# Designing a nanobody against a Yersinia transposase domain

The target is the transposase IS111A/IS1328/IS1533 N-terminal domain-containing protein of Yersinia enterocolitica.

Target sequence: MKVSTLGIDLAKNVFQLHGVGCNGQTVLKKKLTRDKFLPFLMQLEPCLIGMEACASSHHFARVLRQYGHEVKLIPPQYVKPYVKR

Starting nanobody, numbered sequentially along the chain: EVQLVESGGGVVQPGGSLRLSCAASGFKLSEAVIYWYRQAAGIERELIASIGVGGFTIYADSVKGRFTISRDNSENTMYLQMNSLRAEDTGLYYCVKRSLGRRRRSSSDKYMHWGQGTLVTVSS

Predicted starting complex, target first:
Amino acid sequence: MKVSTLGIDLAKNVFQLHGVGCNGQTVLKKKLTRDKFLPFLMQLEPCLIGMEACASSHHFARVLRQYGHEVKLIPPQYVKPYVKR
Amino acid sequence: EVQLVESGGGVVQPGGSLRLSCAASGFKLSEAVIYWYRQAAGIERELIASIGVGGFTIYADSVKGRFTISRDNSENTMYLQMNSLRAEDTGLYYCVKRSLGRRRRSSSDKYMHWGQGTLVTVSS
């Protein structure tokens, strides 16, 4: 299935990918090491990507945008489960 | 109107070198992401190298250190220098342009534009 929106959770050596299709159904769940992360995304059809904003995610966003992905960097306070208003 | 014409393939002995060319028309290489893929008989096509708009390059582990992707924007031509060739490098080599727009709705999406390929044969 085609990925419409991809959420990426960054850890120091592991990238967790959760992709959903146009109807919101999960179409991709993948755990990738750092060295496999960019090659995978470079072959993935352009989609909307959400990541937590931090120093390393800005680097990845610049690269991914070169490959046509639309990348949204989300401030950390909105991704933490106990930061509710 | 996007066209990609590969050339430079041929027969070469193990340990030899070849340089593939990809002449592009209908778009500017400086504004595109371009790949080299290869396909051996009975195997799915594999990405072996890419070069991004800003010049960022990626290589498959199988070719890293032996192959070099480059481009000449004034001639609108991309190259793949292949050194230390091995039998497993035999295959049809494709130059591929990636579309940078996202909002594709069709399963027959044209986000990849493929050339016709140039054949590389590594044999003694």
């Amino acid at each position: 299935m085609k990925v419409s929106t991809l959420g990426i959770d960054l850890a120091k050596n592991v990238f967790q990918l959760h992709g959903v299709g146009c109807n919101g159904q999960t179409v991709l769940k993948k755990k990738l090491t750092r060295d496999k992360f960019l090659p995978f995304l470079m072959q993935l059809e352009p989609c909307l990507i959400g990541m937590e904003a931090c120093a390393s995610s800005h680097h990845f966003a610049r690269v991914l945008r070169q490959y046509g992905h639309e990348v949204k960097l989300i401030p950390p306070q909105y991704v933490k489960p106990y930061v509710k208003r | 109107e996007v066209q990609l014409v590969e050339s430079g393939g041929g027969v070469v002995q193990p340990g030899g070198s070849l340089r593939l060319s990809c002449a592009a028309s209908g778009f500017k290489l400086s504004e595109a992401v371009i790949y080299w893929y290869r396909q051996a008989a009975g195997i799915e096509r594999e990405l072996i190298a890419s070069i991004g708009v800003g010049g960022f390059t990626i290589y498959a582990d199988s070719v890293k250190g032996r192959f070099t992707i480059s481009r000449d924007n004034s001639e609108n031509t991309m190259y793949l220098q292949m050194n230390s060739l091995r039998a497993e490098d035999t295959g049809l080599y494709y130059c591929v342009k990636r579309s940078l727009g996202r909002r594709r709705r069709s399963s027959s999406d044209k986000y990849m534009h493929w050339g016709q390929g140039t054949l590389v044969t590594v044999s003694s």

Every structure and effect on binding described here comes from computational prediction rather than measurement.

## Trial 1

Binder Phe56 to Leu and Arg98 to Phe, versus the starting nanobody, our initial working design: predicted worse. Originally, Phe56 in CDR2 rests against target Leu38, Met42 and Val63. Arg98 in CDR3 hydrogen-bonds to target His69 and the backbone of Met42, Leu44 and Tyr67. A phenylalanine side chain cannot make those bonds, a plausible cause, although the variant has no reliable pose to inspect.

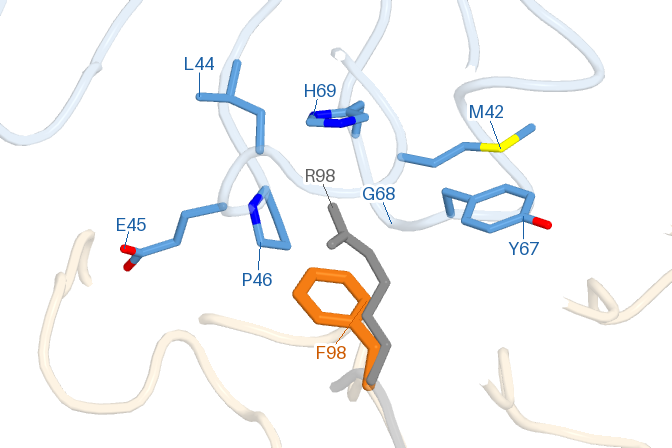
Arg98 to Phe, overlaid on the earlier pose near target Met42, Leu44 and Tyr67, with the old side chain gray, the new orange and target residues blue. Each close-up shows one of several predicted models, with close polar atoms joined by dashes; the description keeps to bonds found in a majority of the models.

## Trial 2

Given Gly52 to Ser and Asp109 to Arg, the variant is expected to fall short of the working design. Binder Gly52 grazes target Gln66 and Tyr67, while binder Asp109 has no steady contact. Crowding or the charge reversal could be responsible, but the uncertain pose cannot tell us.

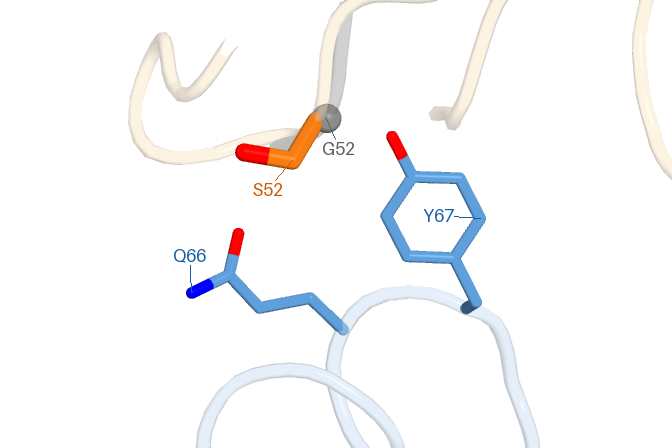
Gly52 to Ser, overlaid on the earlier pose near target Gln66 and Tyr67.

## Trial 3

Following Arg98 to Leu and Arg103 to Glu, the target is predicted to be bound less well. No dependable pose emerges. Binder Arg103 has no lasting contact to lose, so suspicion falls on removing the hydrogen bonds of Arg98.

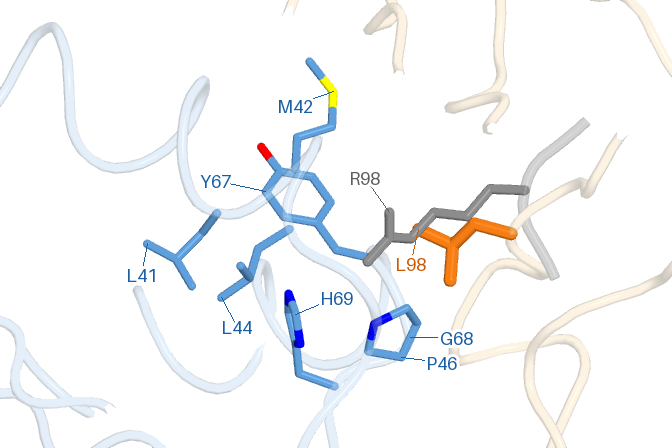
Arg98 to Leu near target Met42, Leu44, Tyr67 and His69.

## Trial 4

For the modelled complex, Gly54 to Glu with Tyr111 to Phe is an affinity-enhancing change. Binder Glu54 keeps the backbone hydrogen bond to target Gln66 and adds packing against it. In CDR3, Phe111 retains target Glu45 and Pro46 and also reaches Gln43 and Leu44, perhaps because the ring settles closer without its hydroxyl. Either substitution could explain the gain, and both enter the working design.

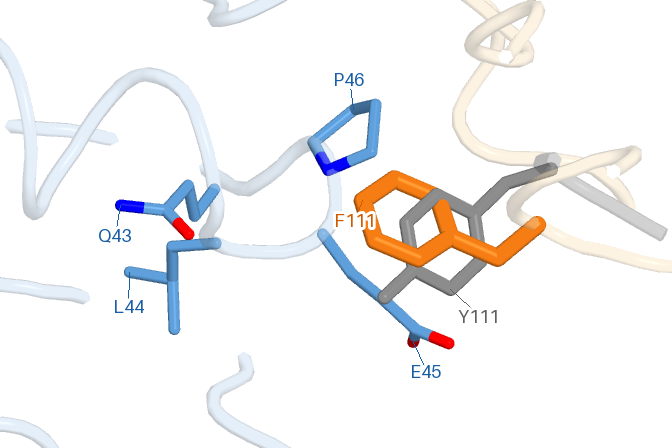
Tyr111 to Phe near target Gln43, Leu44, Glu45 and Pro46.

## Trial 5

Arg98 to Leu and Leu100 to Ser, versus the working design: predicted far worse. Binder Leu100 normally lies against target Tyr67 and Gly68. A small, polar serine would probably give up that packing just as the arginine's bonds disappear, and the variant cannot be placed confidently.

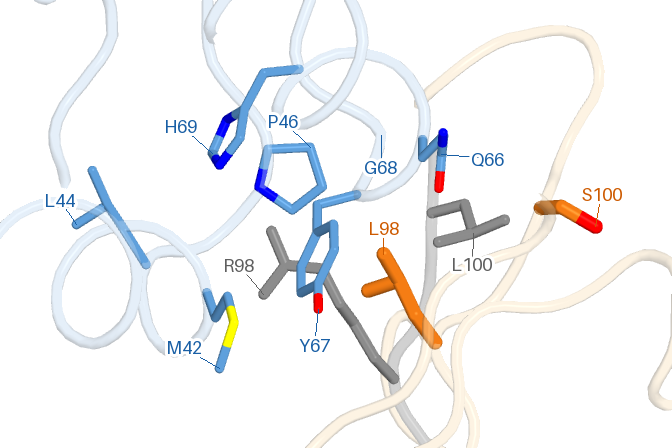
Arg98 to Leu and Leu100 to Ser near target Met42, Tyr67 and Gly68.

## Trial 6

Given Arg98 to Leu alone, the variant is expected to fall far short of the working design. This isolates the binder's arginine, whose replacement is enough to leave the pose uncertain. Leucine might mimic some of its packing on target Pro46 and Tyr67, but has no side-chain donors for backbone carbonyls. The guanidinium group therefore seems to be what matters.

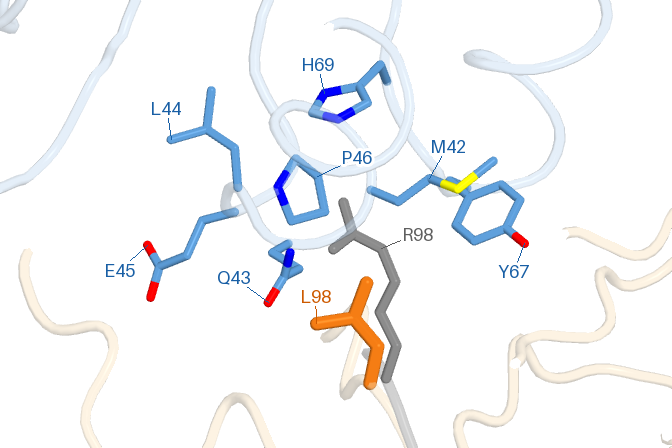
Arg98 to Leu, overlaid on the earlier pose near target Met42, Leu44, Pro46 and Tyr67.

## Trial 7

Following Ser99 to Trp, the target is predicted to be bound about as well as before. The tryptophan packs against target Pro46, which serine only brushes. However, binder Arg102 loses its contacts with target Pro46 and Cys47 and its salt bridge to Glu70. Gain and loss may cancel, and Ser99 stays.

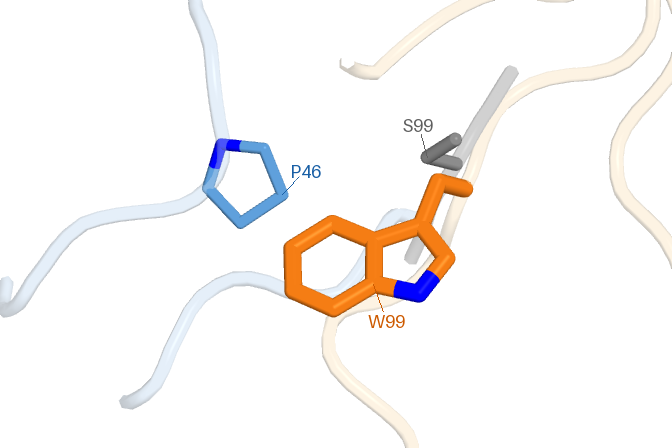
Ser99 to Trp beside target Pro46.

## Trial 8

In the modelled complex, Arg98 to Val with Leu100 to Val sharply reduces affinity. No trustworthy pose remains. Valine is short and nonpolar, so it cannot replace the arginine's bonds and may not reach target Tyr67 and Gly68 as leucine does.

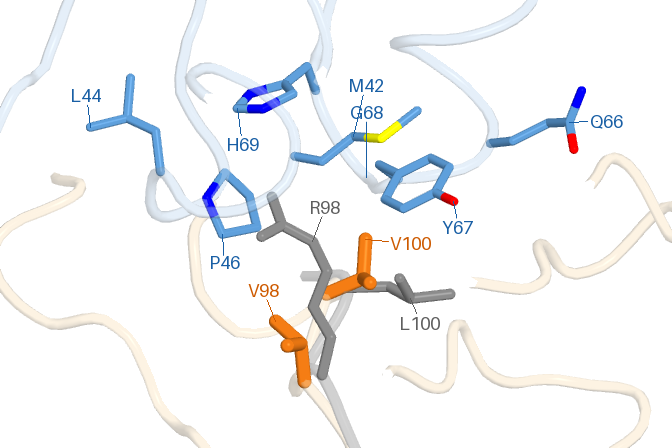
Arg98 to Val and Leu100 to Val, overlaid on the earlier pose near target Met42, Tyr67 and Gly68.

## Trial 9

Ile51 to Val, versus the working design: predicted equivalent. Both side chains only skim target Tyr67, so one carbon fewer appears unimportant. Binder Val53 gains packing on target Gln66 without evident benefit, and Ile51 stays.

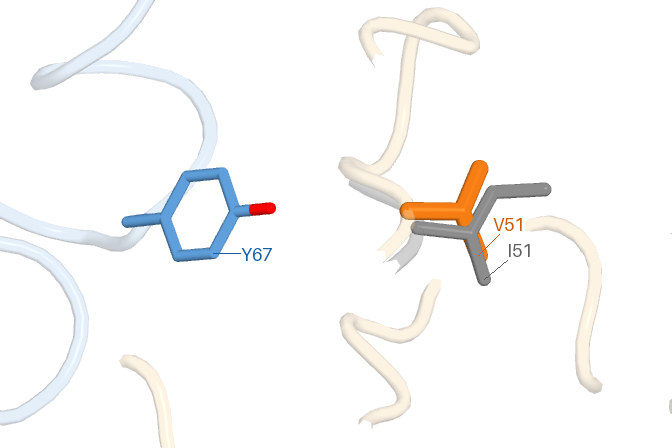
Ile51 to Val near target Tyr67.

## Trial 10

Given Ser50 to Pro and Val53 to Ser, the variant is expected to bind less well than the working design. Proline touches target Met42 and Tyr67 but lacks the hydrogen bond that binder Ser50 makes to Tyr67. Binder Arg98 also loses its bond to target His69. Position 53 remains marginal to the interface, making proline the likelier cause.

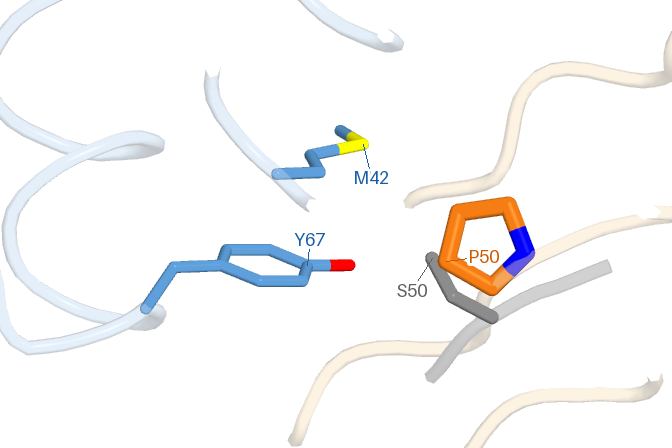
Ser50 to Pro near target Met42 and Tyr67.

## Trial 11

Following Ser99 to Trp and Phe111 to His, weaker binding is predicted. The smaller, more polar histidine keeps target Glu45 and Pro46 but loses Gln43 and Leu44, and this time tryptophan finds no steady partner. Binder Arg98, Leu100 and Arg102 each lose a contact too, suggesting that CDR3 sits less snugly.

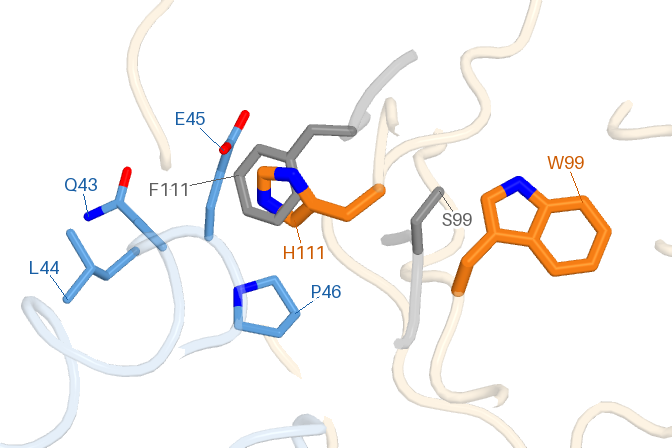
Phe111 to His and Ser99 to Trp near target Gln43 through Pro46.

## Trial 12

For the complex, Ser50 to Ala with Ser99 to Asn is computed to be strongly affinity-reducing. Alanine removes the hydroxyl facing target Tyr67, while position 99 has little contact to lose. This echoes trial 10, though the pose is unresolved and asparagine may contribute.

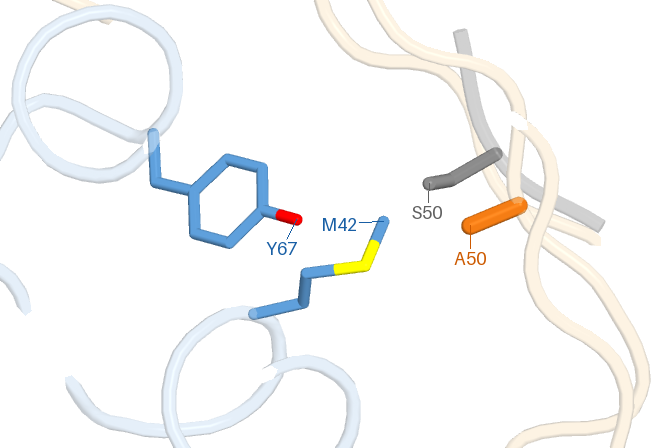
Ser50 to Ala near target Met42 and Tyr67.

## Trial 13

Gly52 to Met and Phe56 to Trp, versus the working design: predicted far worse. Both add bulk to CDR2, the first beside target Gln66 and Tyr67, the second against Met42 and Val63. Overcrowding would explain why no convincing pose appears.

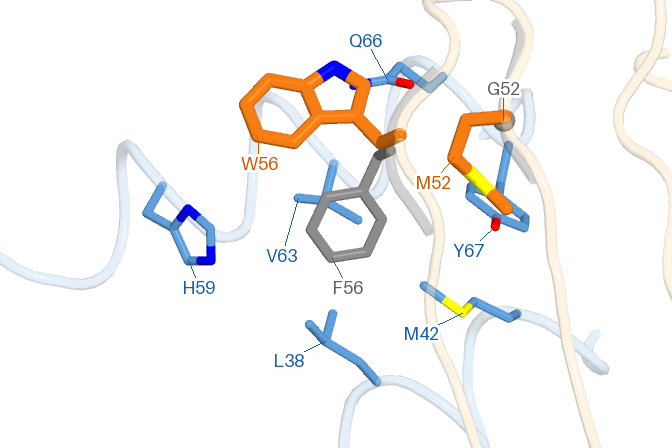
Phe56 to Trp and Gly52 to Met, overlaid on the earlier pose near target Met42, Val63 and Tyr67.

## Trial 14

Given Arg98 to Trp and Leu100 to Met, the variant is expected to trail the working design by a wide margin. Its placement is uncertain. Tryptophan's single side-chain donor cannot bridge target Met42, Leu44 and Tyr67 as arginine does, so size seems no substitute. Methionine's effect cannot be separated out.

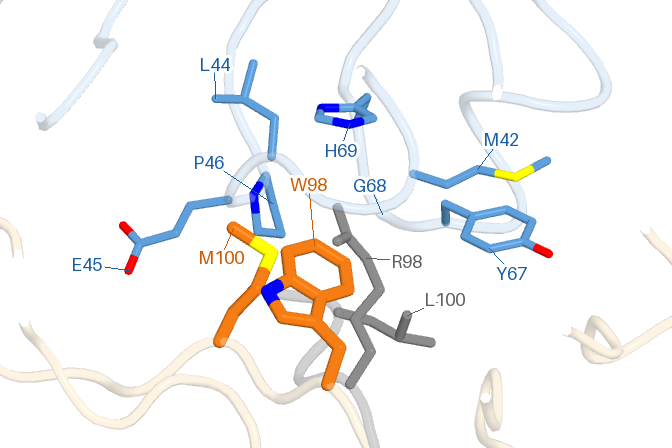
Arg98 to Trp and Leu100 to Met, overlaid on the earlier pose near target Met42, Leu44 and Tyr67.

## Trial 15

Following Glu31 to Gly and Val53 to Ser, the target is predicted to be bound better. Binder Ser53 packs against target Gln66 and hydrogen-bonds to its backbone, while the backbones of binder Gly55 and Phe56 gain bonds to the same residue. Position 31 in CDR1 makes no steady contact either way. Serine looks responsible, but it forms no such bond alongside Pro50 in trial 10, and Gly31 may help indirectly. Both substitutions are kept.

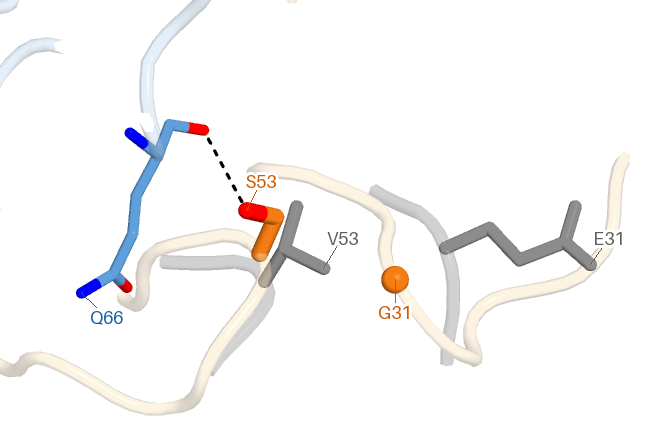
Val53 to Ser and Glu31 to Gly, shown with target Gln66.

## Trial 16

In the modelled complex, Gly52 to Leu with Arg98 to Leu greatly reduces affinity. No reliable pose is found. Losing the arginine is already costly alone, so we cannot tell whether leucine at 52 also crowds target Gln66 and Tyr67.

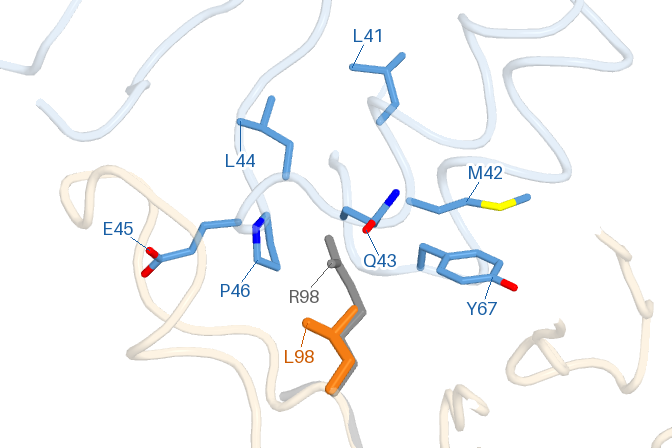
Arg98 to Leu, overlaid on the earlier pose near target Met42, Leu44 and Tyr67.

## Trial 17

Ile58 to Phe, versus the working design: predicted better. Both side chains lie against target Pro39 and Met42, but the broad ring may cover this nonpolar helical patch more fully. Nearby, binder Phe56 trades target Met42 for Tyr67. Phe58 joins the working design.

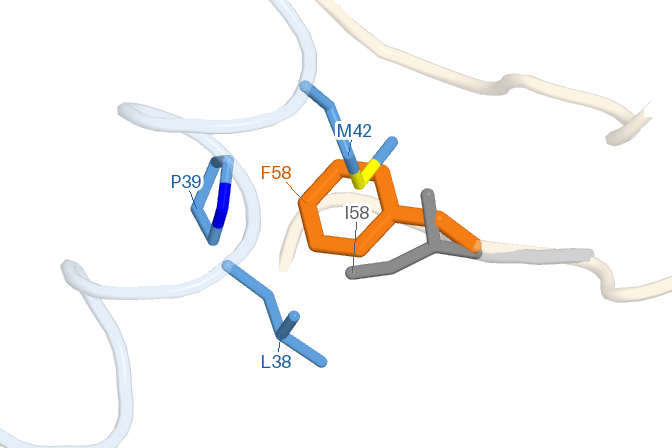
Ile58 to Phe near target Leu38, Pro39 and Met42.

## Trial 18

Given Gly55 to Asp and Phe56 to Tyr, the variant is expected to fall far below the working design. Both original residues bond to target Gln66 through their backbones. Aspartate may strain a turn suited to glycine, or tyrosine's hydroxyl may fit poorly near target Val63. Without a clear pose, both remain conjectures.

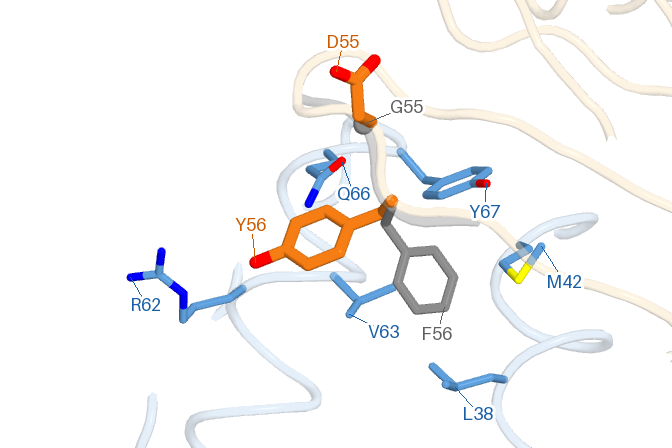
Phe56 to Tyr and Gly55 to Asp, overlaid on the earlier pose near target Val63, Gln66 and Tyr67.

## Trial 19

Following Glu54 to Gly, far weaker binding is predicted. This reversal removes the side chain lying against target Gln66 and leaves the pose in doubt. Glycine makes the backbone bond in the starting nanobody, so glutamate's value here probably lies in packing or in steadying the loop. Glu54 stays.

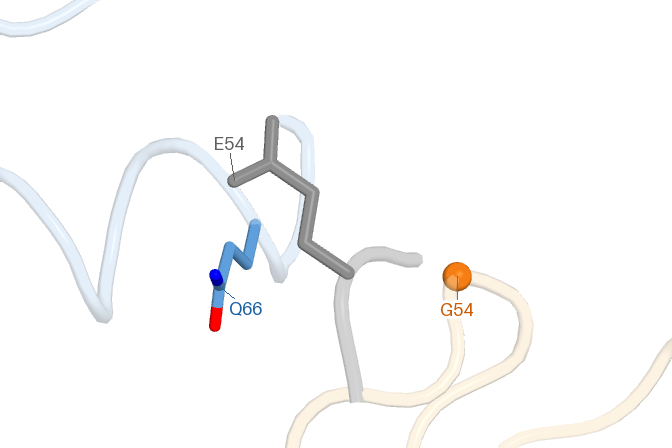
Glu54 to Gly beside target Gln66.

## What the target wants from a binder

The best design carries Glu31 to Gly, Val53 to Ser, Gly54 to Glu, Ile58 to Phe and Tyr111 to Phe. It is predicted to bind far better than the starting nanobody, with moderate confidence in its interface.

Final sequence: EVQLVESGGGVVQPGGSLRLSCAASGFKLSGAVIYWYRQAAGIERELIASIGSEGFTFYADSVKGRFTISRDNSENTMYLQMNSLRAEDTGLYYCVKRSLGRRRRSSSDKFMHWGQGTLVTVSS

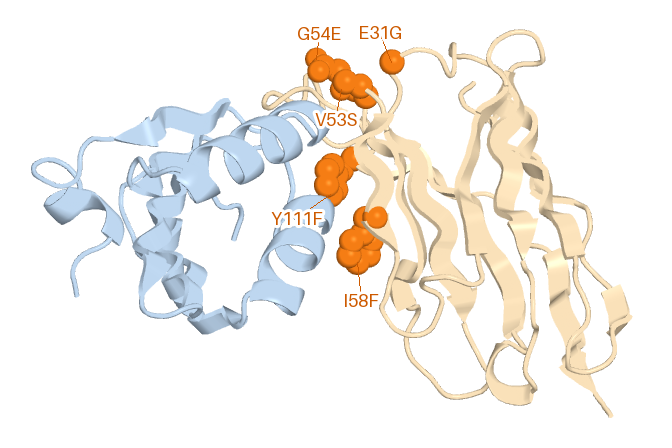
The final complex, with the target pale blue, the binder pale orange and side chains differing from the start as orange spheres.

The predictions favor arginine at binder position 98, hydrogen-bonding to the target's backbone. Around it, Leu100 and Phe111 supply nonpolar packing, and Arg102 pairs with target Glu70.

In CDR2, they favor a small hydroxyl at 50 for target Tyr67, and a loop of Ser53, Glu54, Gly55 and Phe56 bonding to target Gln66. At binder position 58, an aromatic ring suits target Pro39 and Met42. Single substitutions directly support Arg98, Glu54 and Phe58; the other preferences rest on contacts or paired changes.

The predictions argue most clearly against hydrophobic replacements for Arg98 and a return to glycine at 54. More tentatively, they discourage enlarging Gly52 or Gly55, removing the Ser50 hydroxyl, replacing Phe56, or placing histidine at 111.